# Side-chain substitutions in a minibinder for a Bacillales hydrolase

The target is the putative metal-dependent hydrolase C176_11464 from Bacillales.

Target sequence: MMNERFPIGEFVCTEHISTEEIKSWENEIRTLPIRLKDVVNHLTDEALENTYREGSWTIRQIVHHIADSHMNAYIRFKLALTEETPTIKPYSEDKWAELPDSKLPIATSLKIIESLHERWIYLIENLTDEQLKRTFIHPDSGAVSLEKNIGIYAWHGNHHLAHIKNALK

Starting binder sequence: GPPPSEANDERHAFVASRARELMRRGERAREPGERRRLAAELARLRRIMVKLGDPELAEEIARAVEELLR

Computed backbone of the complex, before any changes:
């Protein structure tokens, strides 16, 4: 049960985030679009309906969720860079996964993820250490620094990639 | 009971990460005002962990709050 839900464990972050950690997370974000395509781009419509556990999202829903989730994260990243500790509006991931566009071919979201991650990584690479310490407020989890946000979404991409791989077993 | 939702799993991961960060910070906090602010935020996160079904972490957070308010 726990292994199915968290196949790579939960996100773990040290108190002091090193430059080496940030660069490792950047590389994970940079490479996710290719790593995701390698796993899903050839799947049949039937395979895209597989789940990794009873009641979970399908592979199709997970791919569209990655696009939705990372789009929101990217926007929050820019809000934290341009406003003083803004409070972001959370969304209902489960309800978004049930909207009609989550039934589309996954190529649509693969294109979003590719372009989004290109812009996101370019942005990250051009930030100062001071800018990476900027924060936004999530109503549930509280203050999130941009450097921690990078780690969270490196984990999130890998987390869902592992769900997809398990759904194919 | 009903199966856990994907949204709740992600929320759990992010809230738990924040709670653990604040508990570590609380171990070093000496200033009474800072200790009270950490305790208040941890108490909020504990309630979320209860709703998300993690009684072990919720109890761990509760112990940290008690220590901060001592």
């Amino acid at each position: 049960m726990m292994n199915e839900r968290f196949p790579i464990g939960e996100f773990v972050c040290t108190e002091h985030i090193s430059t080496e950690e940030i660069k490792s997370w950047e590389n994970e974000i940079r490479t996710l679009p290719i790593r995701l395509k390698d796993v899903v781009n050839h799947l049949t419509d039937e395979a895209l309906e597989n789940t990794y556990r009873e009641g979970s999202w399908t592979i199709r829903q997970i791919v569209h969720h990655i696009a939705d989730s990372h789009m929101n994260a990217y926007i929050r990243f820019k809000l934290a860079l341009t406003e003083e500790t803004p409070t972001i509006k959370p969304y209902s991931e489960d309800k978004w996964a049930e909207l009609p566009d989550s039934k589309l071919p996954i190529a649509t979201s693969l294109k979003i993820i590719e372009s989004l991650h290109e812009r996101w990584i370019y942005l990250i690479e051009n930030l100062t250490d001071e800018q990476l310490k900027r924060t936004f407020i999530h109503p549930d989890s509280g203050a999130v620094s941009l450097e921690k946000n990078i780690g969270i979404y490196a984990w999130h991409g890998n987390h869902h990639l592992a769900h997809i791989k398990n759904a194919l077993k | 009971g009903p199966p856990p939702s994907e949204a709740n799993d992600e929320r759990h991961a992010f809230v738990a990460s924040r709670a653990r960060e604040l508990m570590r910070r609380g171990e070093r906090a000496r200033e009474p005002g800072e200790r009270r602010r950490l305790a208040a935020e941890l108490a909020r996160l504990r309630r979320i962990m209860v709703k998300l079904g993690d009684p072990e972490l919720a109890e761990e957070i509760a112990r940290a709050v008690e220590e901060l308010l001592r």

All structures and binding effects described here come from computation, not experiment.

## The first helix and the target's strands

Changing arginine 18 to tryptophan, in the binder's first helix, is expected to weaken binding greatly. Arg18 rests against target Ala143, whereas the indole lies against target Lys148. Binder Glu21 loses its salt bridge to that lysine, and binder Val15 and Arg44 lose contacts with target Asp140. The rigid ring appears to disturb its neighbors, and the starting design remains the parent sequence.

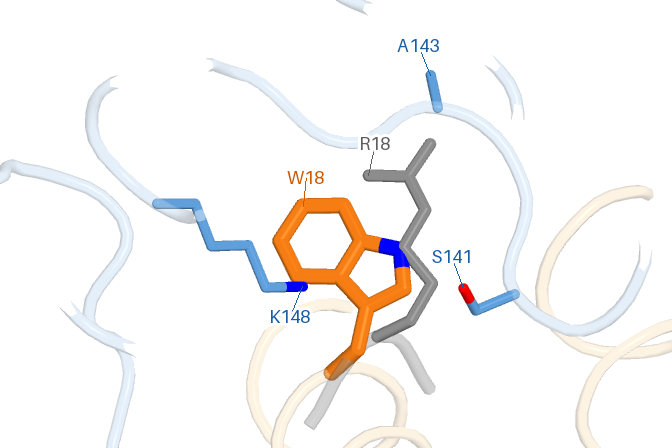
Arginine 18 to tryptophan near target Ser141, Ala143 and Lys148, with the old side chain in gray, the new one in orange and target residues in blue. Each close-up shows one of several predicted models, with close polar atoms joined by dashes; the text goes by what most predictions agree on, which may be fewer bonds.

When arginine 18 to glutamine is introduced instead, predicted binding improves. The amide hydrogen-bonds to the backbone of target Ser141 and Ala143 and to target Lys148. A compact, neutral side chain that both donates and accepts hydrogen bonds plausibly suits a strand edge beside a lysine better than arginine or tryptophan does. Gln18 enters the parent sequence.

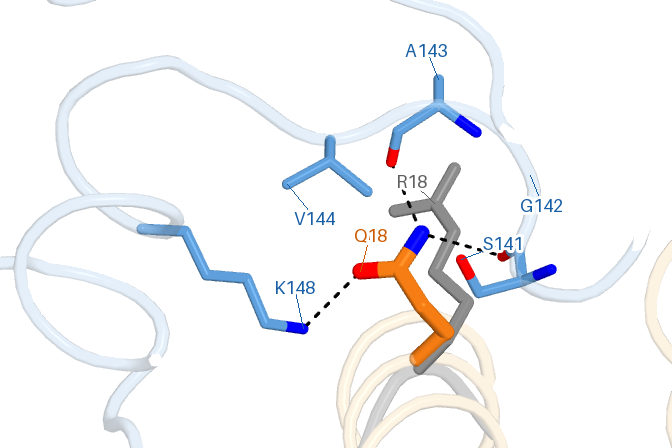
Arginine 18 to glutamine, with target Ser141, Gly142, Ala143, Val144 and Lys148.

Pairing arginine 11 to tyrosine with arginine 24 to alanine, both in the first helix, likely leaves complex formation unaffected. Tyr11 replaces a salt bridge to target Asp140 with a hydrogen bond and lies against target His138, while Ala24 gives up a hydrogen bond to the backbone of target Cys13. The binder shifts, and gains may offset losses. Neither substitution is kept.

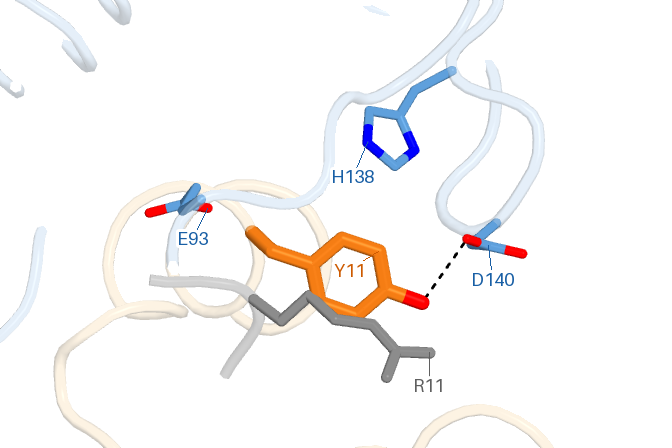
Arginine 11 to tyrosine, with target Glu93, His138 and Asp140.

## The amino-terminal loop and the ends of the first helix

With proline 3 to tyrosine in the binder's amino-terminal loop, the predicted hold on the target stays the same. Proline only grazes target Gly55, and tyrosine only grazes target Arg53. A larger ring seems to add little at this margin, so Pro3 stays.

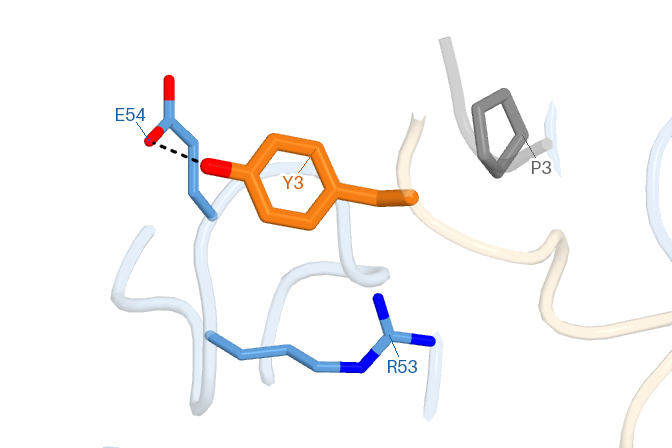
Proline 3 to tyrosine near target Arg53 and Glu54, with the old binder laid onto the new pose.

The variant bearing aspartate 9 to glutamate, at the start of the first helix, is predicted to engage the target less tightly than the parent sequence does. Glu9 preserves the salt bridge to target Arg5 and the contact with target Phe6, and reaches target His159. However, binder Phe14 leaves target Trp155, and binder Gln18 loses its hydrogen bond to target Ser141. Since the charge is unchanged, the extra methylene probably seats the helix less well. Asp9 is retained.

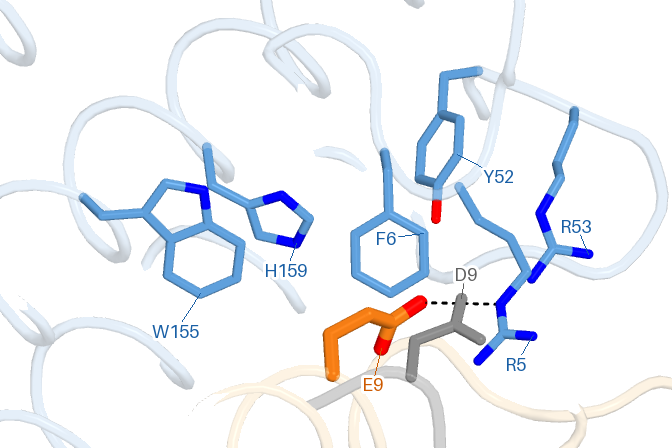
Aspartate 9 to glutamate, with target Arg5, Phe6, Trp155 and His159.

Substituting arginine 28 to methionine, at the far end of that helix, is expected to leave binding as it is. A salt bridge to target Glu15 gives way to a glancing contact. Peripheral ion pairs often contribute little because water competes for both charges, which may apply here. The parent sequence is unchanged.

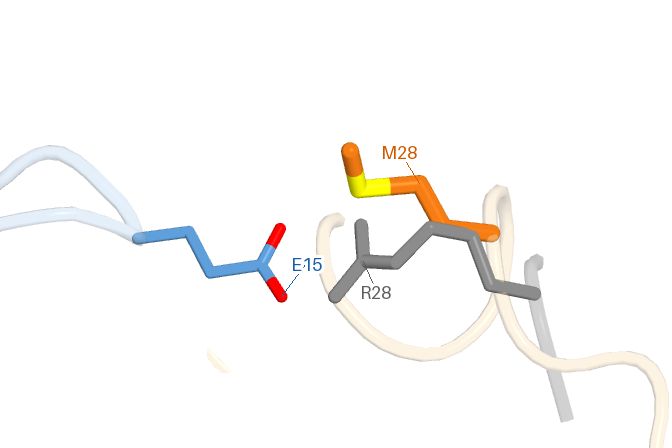
Arginine 28 to methionine, with target Glu15.

## The central face and its margins

When glutamate 10 to tyrosine and serine 17 to asparagine are introduced into the first helix, modelled binding weakens. Glu10 hydrogen-bonds to target His65, His156 and His160, though it sits near the like charge of target Glu93. Tyr10 instead packs against target Ile152, Tyr153 and His156, while Asn17 keeps a hydrogen bond to target Lys148. The binder shifts, and its Gln18 no longer packs against target Ser141. The ring may be too bulky, but either substitution could be responsible, and both are dropped.

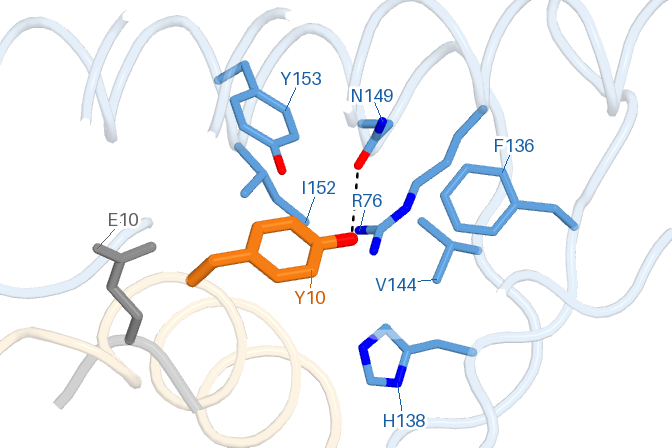
Glutamate 10 to tyrosine, with target Arg76, His138, Ile152 and Tyr153.

Combining valine 15 to isoleucine in the first helix with glutamate 41 to asparagine in the second likely has no net effect on complex formation. Ile15 covers target Asp140 and Ser141 as valine does, and Asn41 loses only faint contact with target Ser141 and Gly142. Binder Glu10 also loses its hydrogen bonds to target His156 and His160, suggesting that they are dispensable. The variant is not carried forward.

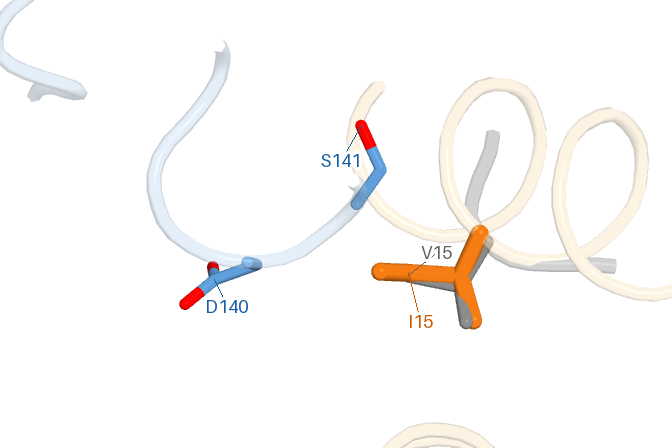
Valine 15 to isoleucine, with target Asp140 and Ser141.

Provided proline 2 to asparagine and proline 4 to arginine are both present, the binder's grip is predicted to hold steady. The loop prolines merely brush target Gly55. Asn2 finds no lasting partner, and Arg4 lies against target Arg5, where packing may offset charge repulsion. Both prolines stay.

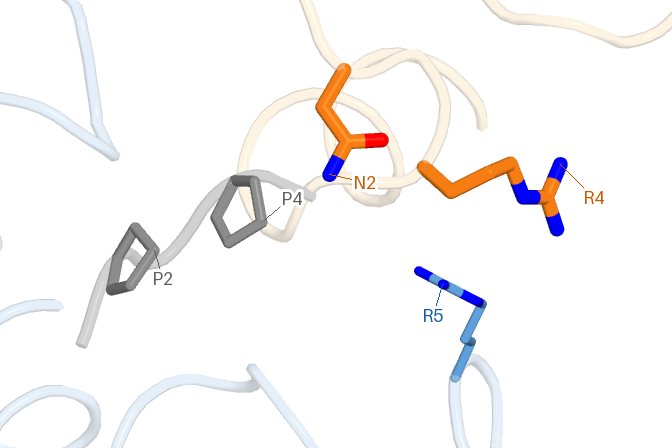
Proline 4 to arginine and proline 2 to asparagine near target Arg5, with the old binder laid onto the new pose.

The variant bearing proline 4 to leucine engages the target about as tightly as the parent sequence does in the model. Leucine just skims target Arg53, so it probably buries too little surface to matter. Pro4 again stays.

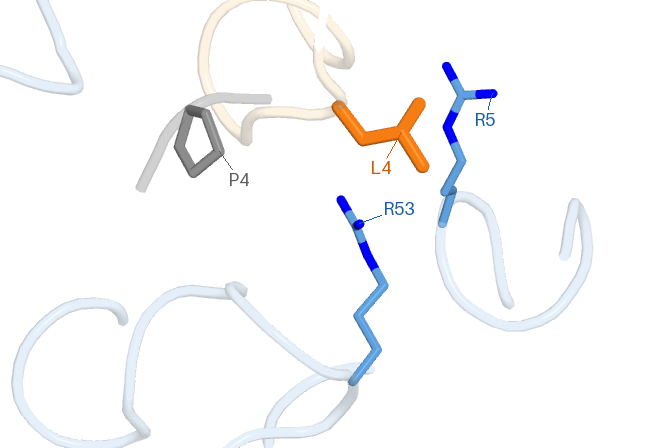
Proline 4 to leucine near target Arg5 and Arg53, with the old binder laid onto the new pose.

Changing glutamate 10 to leucine is expected to improve binding. The hydrogen bonds to the target's histidines disappear, but so does the repulsion from target Glu93, and leucine packs against target Tyr153 and His156. Binder Asp9 also gains a hydrogen bond to target His159. Shielding a carboxylate from water near another acid is costly, so a moderately sized hydrophobic group may be the better occupant even at a polar site. Leu10 joins Gln18 in the parent sequence.

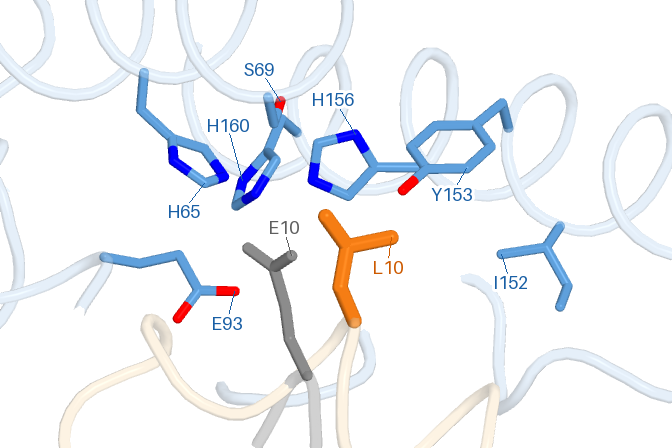
Glutamate 10 to leucine, with target His65, Glu93, Tyr153, His156 and His160.

## The junction of loop and helix

When glutamate 6 to proline is introduced into the loop, predicted binding is essentially unchanged. Hydrogen bonds to target Tyr52 and the backbone of target Trp57 are lost, but proline still packs against both aromatic residues. That packing, or a stiffer loop, may compensate. The parent sequence keeps Glu6.

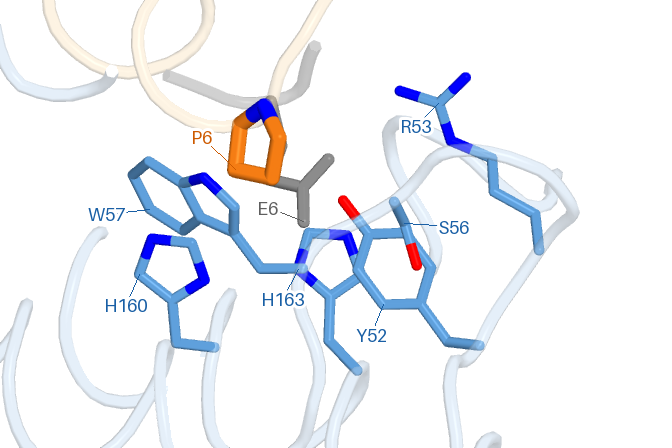
Glutamate 6 to proline, with target Tyr52, Ser56 and Trp57.

Aspartate 9 to leucine together with arginine 28 to asparagine likely disfavors complex formation strongly. Leu9 still touches target Phe6 and His159, but forms neither the salt bridge to target Arg5 nor the hydrogen bond to the histidine. Asn28 loses the salt bridge to target Glu15. Because methionine removes that same bridge without penalty, position 9 is the likelier cause, although this variant does not isolate it. Both substitutions are discarded.

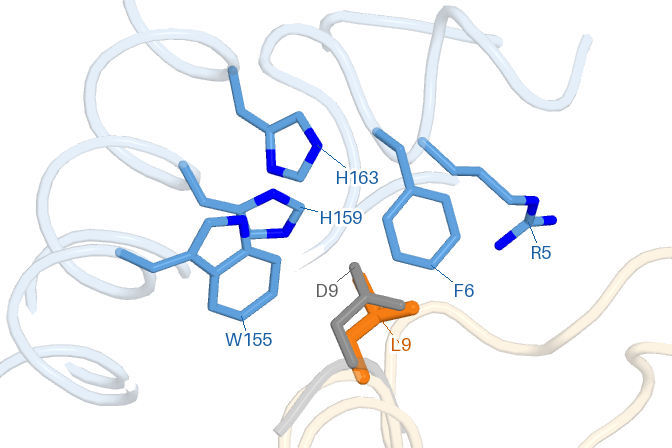
Aspartate 9 to leucine, with target Arg5, Phe6 and His159.

With arginine 11 to asparagine, the binder's computed hold neither tightens nor loosens. Arg11 forms salt bridges with target Glu93 and Asp140 and a hydrogen bond to the backbone of target Tyr91. Asparagine only packs against and hydrogen-bonds to target Asp140. As with tyrosine, a neutral partner for this aspartate seems sufficient. Arg11 remains.

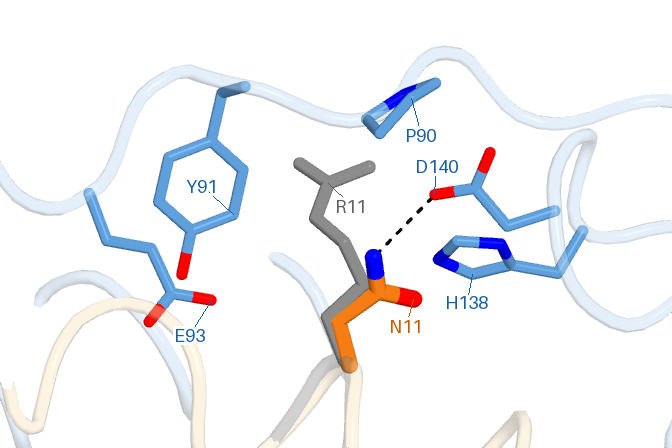
Arginine 11 to asparagine, with target Tyr91, Glu93 and Asp140.

## The middle of the first helix

The variant bearing phenylalanine 14 to glutamine and serine 17 to arginine is predicted to engage the target far less tightly than the parent sequence does. Phe14 nestles among target His138, Val144, Ile152 and Tyr153, of which glutamine reaches only Ile152. Arg17 adds contact with target Cys13 but brings a positive charge beside target Lys148. Lost hydrophobic packing and new repulsion could both contribute, and neither substitution is kept.

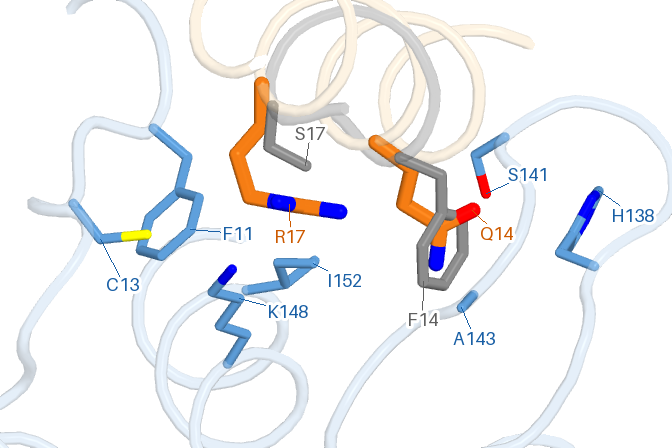
Phenylalanine 14 to glutamine and serine 17 to arginine, with target Phe11, Cys13, His138, Lys148 and Ile152.

Coupling phenylalanine 14 to leucine with arginine 44 to valine is expected to weaken binding. Leu14 retains contact with target His138, Val144 and Ile152 but falls short of Tyr153. In the second helix, Val44 loses the hydrogen bond to the backbone of target Asp140. Leucine may underfill the pocket, though the two effects cannot be separated. The parent sequence stands.

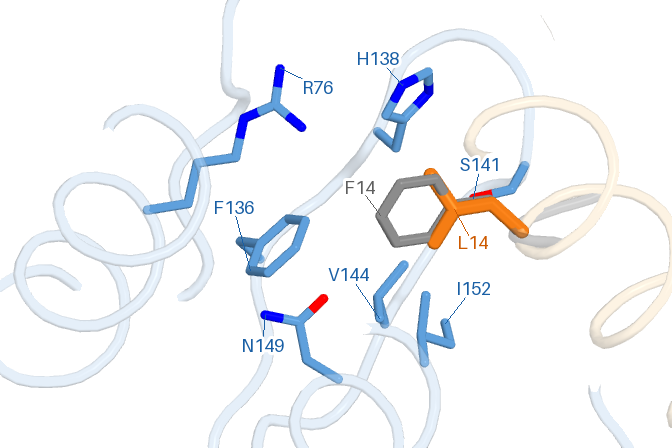
Phenylalanine 14 to leucine, with target Phe136, His138, Val144 and Ile152.

When leucine 10 to tyrosine and serine 17 to proline are introduced, predicted binding weakens sharply. Tyr10 hydrogen-bonds to target Glu93 instead of packing against target Tyr153 and His156. Pro17 keeps contact with target Phe11 but not Lys148, and binder Phe14, Val15 and Gln18 all lose packing. Proline lacks the amide hydrogen needed within a helix, so distortion may compound a poor fit of the tyrosine. Both are dropped.

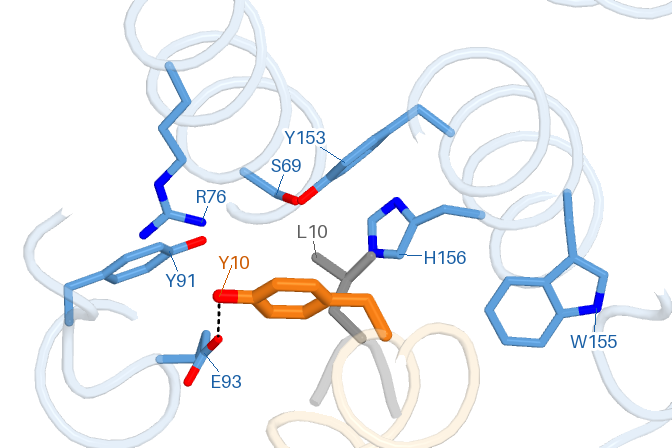
Leucine 10 to tyrosine, with target Glu93, Tyr153 and His156.

## The loop beside target Trp57 and Asp94

Glutamate 6 to proline combined with alanine 7 to glycine likely favors complex formation. Pro6 packs against target Ser56, Trp57 and Asp94. Gly7 gives up alanine's contacts with target Trp57, Glu93 and Asp94 for a backbone hydrogen bond to Asp94, and binder Ser5 gains a hydrogen bond to the same residue. Since Pro6 alone is neutral in this parent sequence, the gain points to glycine, by itself or in concert with proline. Removing the methyl group may let the loop settle against the aspartate. Both substitutions are kept.

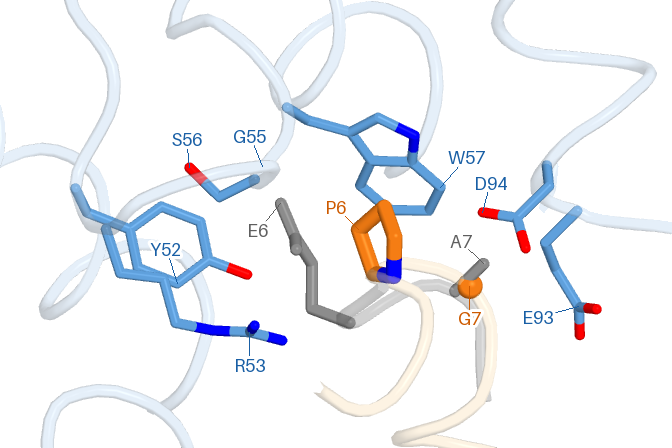
Glutamate 6 to proline and alanine 7 to glycine, with target Ser56, Trp57, Glu93 and Asp94.

## What the target wants from a binder

The best design carries Pro6, Gly7, Leu10 and Gln18. It is predicted to bind far better than the starting design, and its interface is modelled with confidence.

Final binder sequence: GPPPSPGNDLRHAFVASQARELMRRGERAREPGERRRLAAELARLRRIMVKLGDPELAEEIARAVEELLR

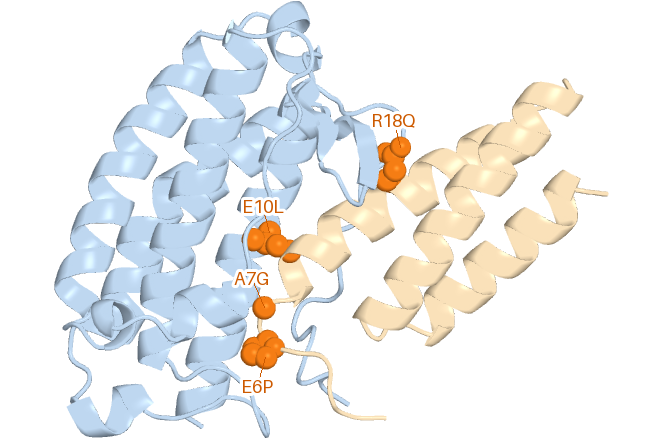
The final complex, with the target in pale blue, the binder in pale orange and side chains that differ from the start as orange spheres.

The predictions favor a helix with a hydrophobic center: leucine at binder position 10 against target Tyr153 and His156, and probably phenylalanine at 14 among target His138, Val144, Ile152 and Tyr153. Beside this center they favor a short acid at position 9, facing target Arg5 and His159, and glutamine at 18 near target Ser141, although the final model shows that glutamine packing rather than hydrogen-bonding. In the loop they favor proline and glycine together at 6 and 7, beside target Trp57 and Asp94. Binder positions 2 to 4, 11, 15, 24, 28 and 41 tolerate the substitutions tried.

The clearest choices to avoid are tryptophan at binder position 18, glutamate at 9 and glutamate at 10. On the evidence of paired substitutions only, the predictions also caution against leucine at 9, tyrosine at 10, replacing Phe14 or Arg44, and exchanging the small Ser17 for asparagine, arginine or proline.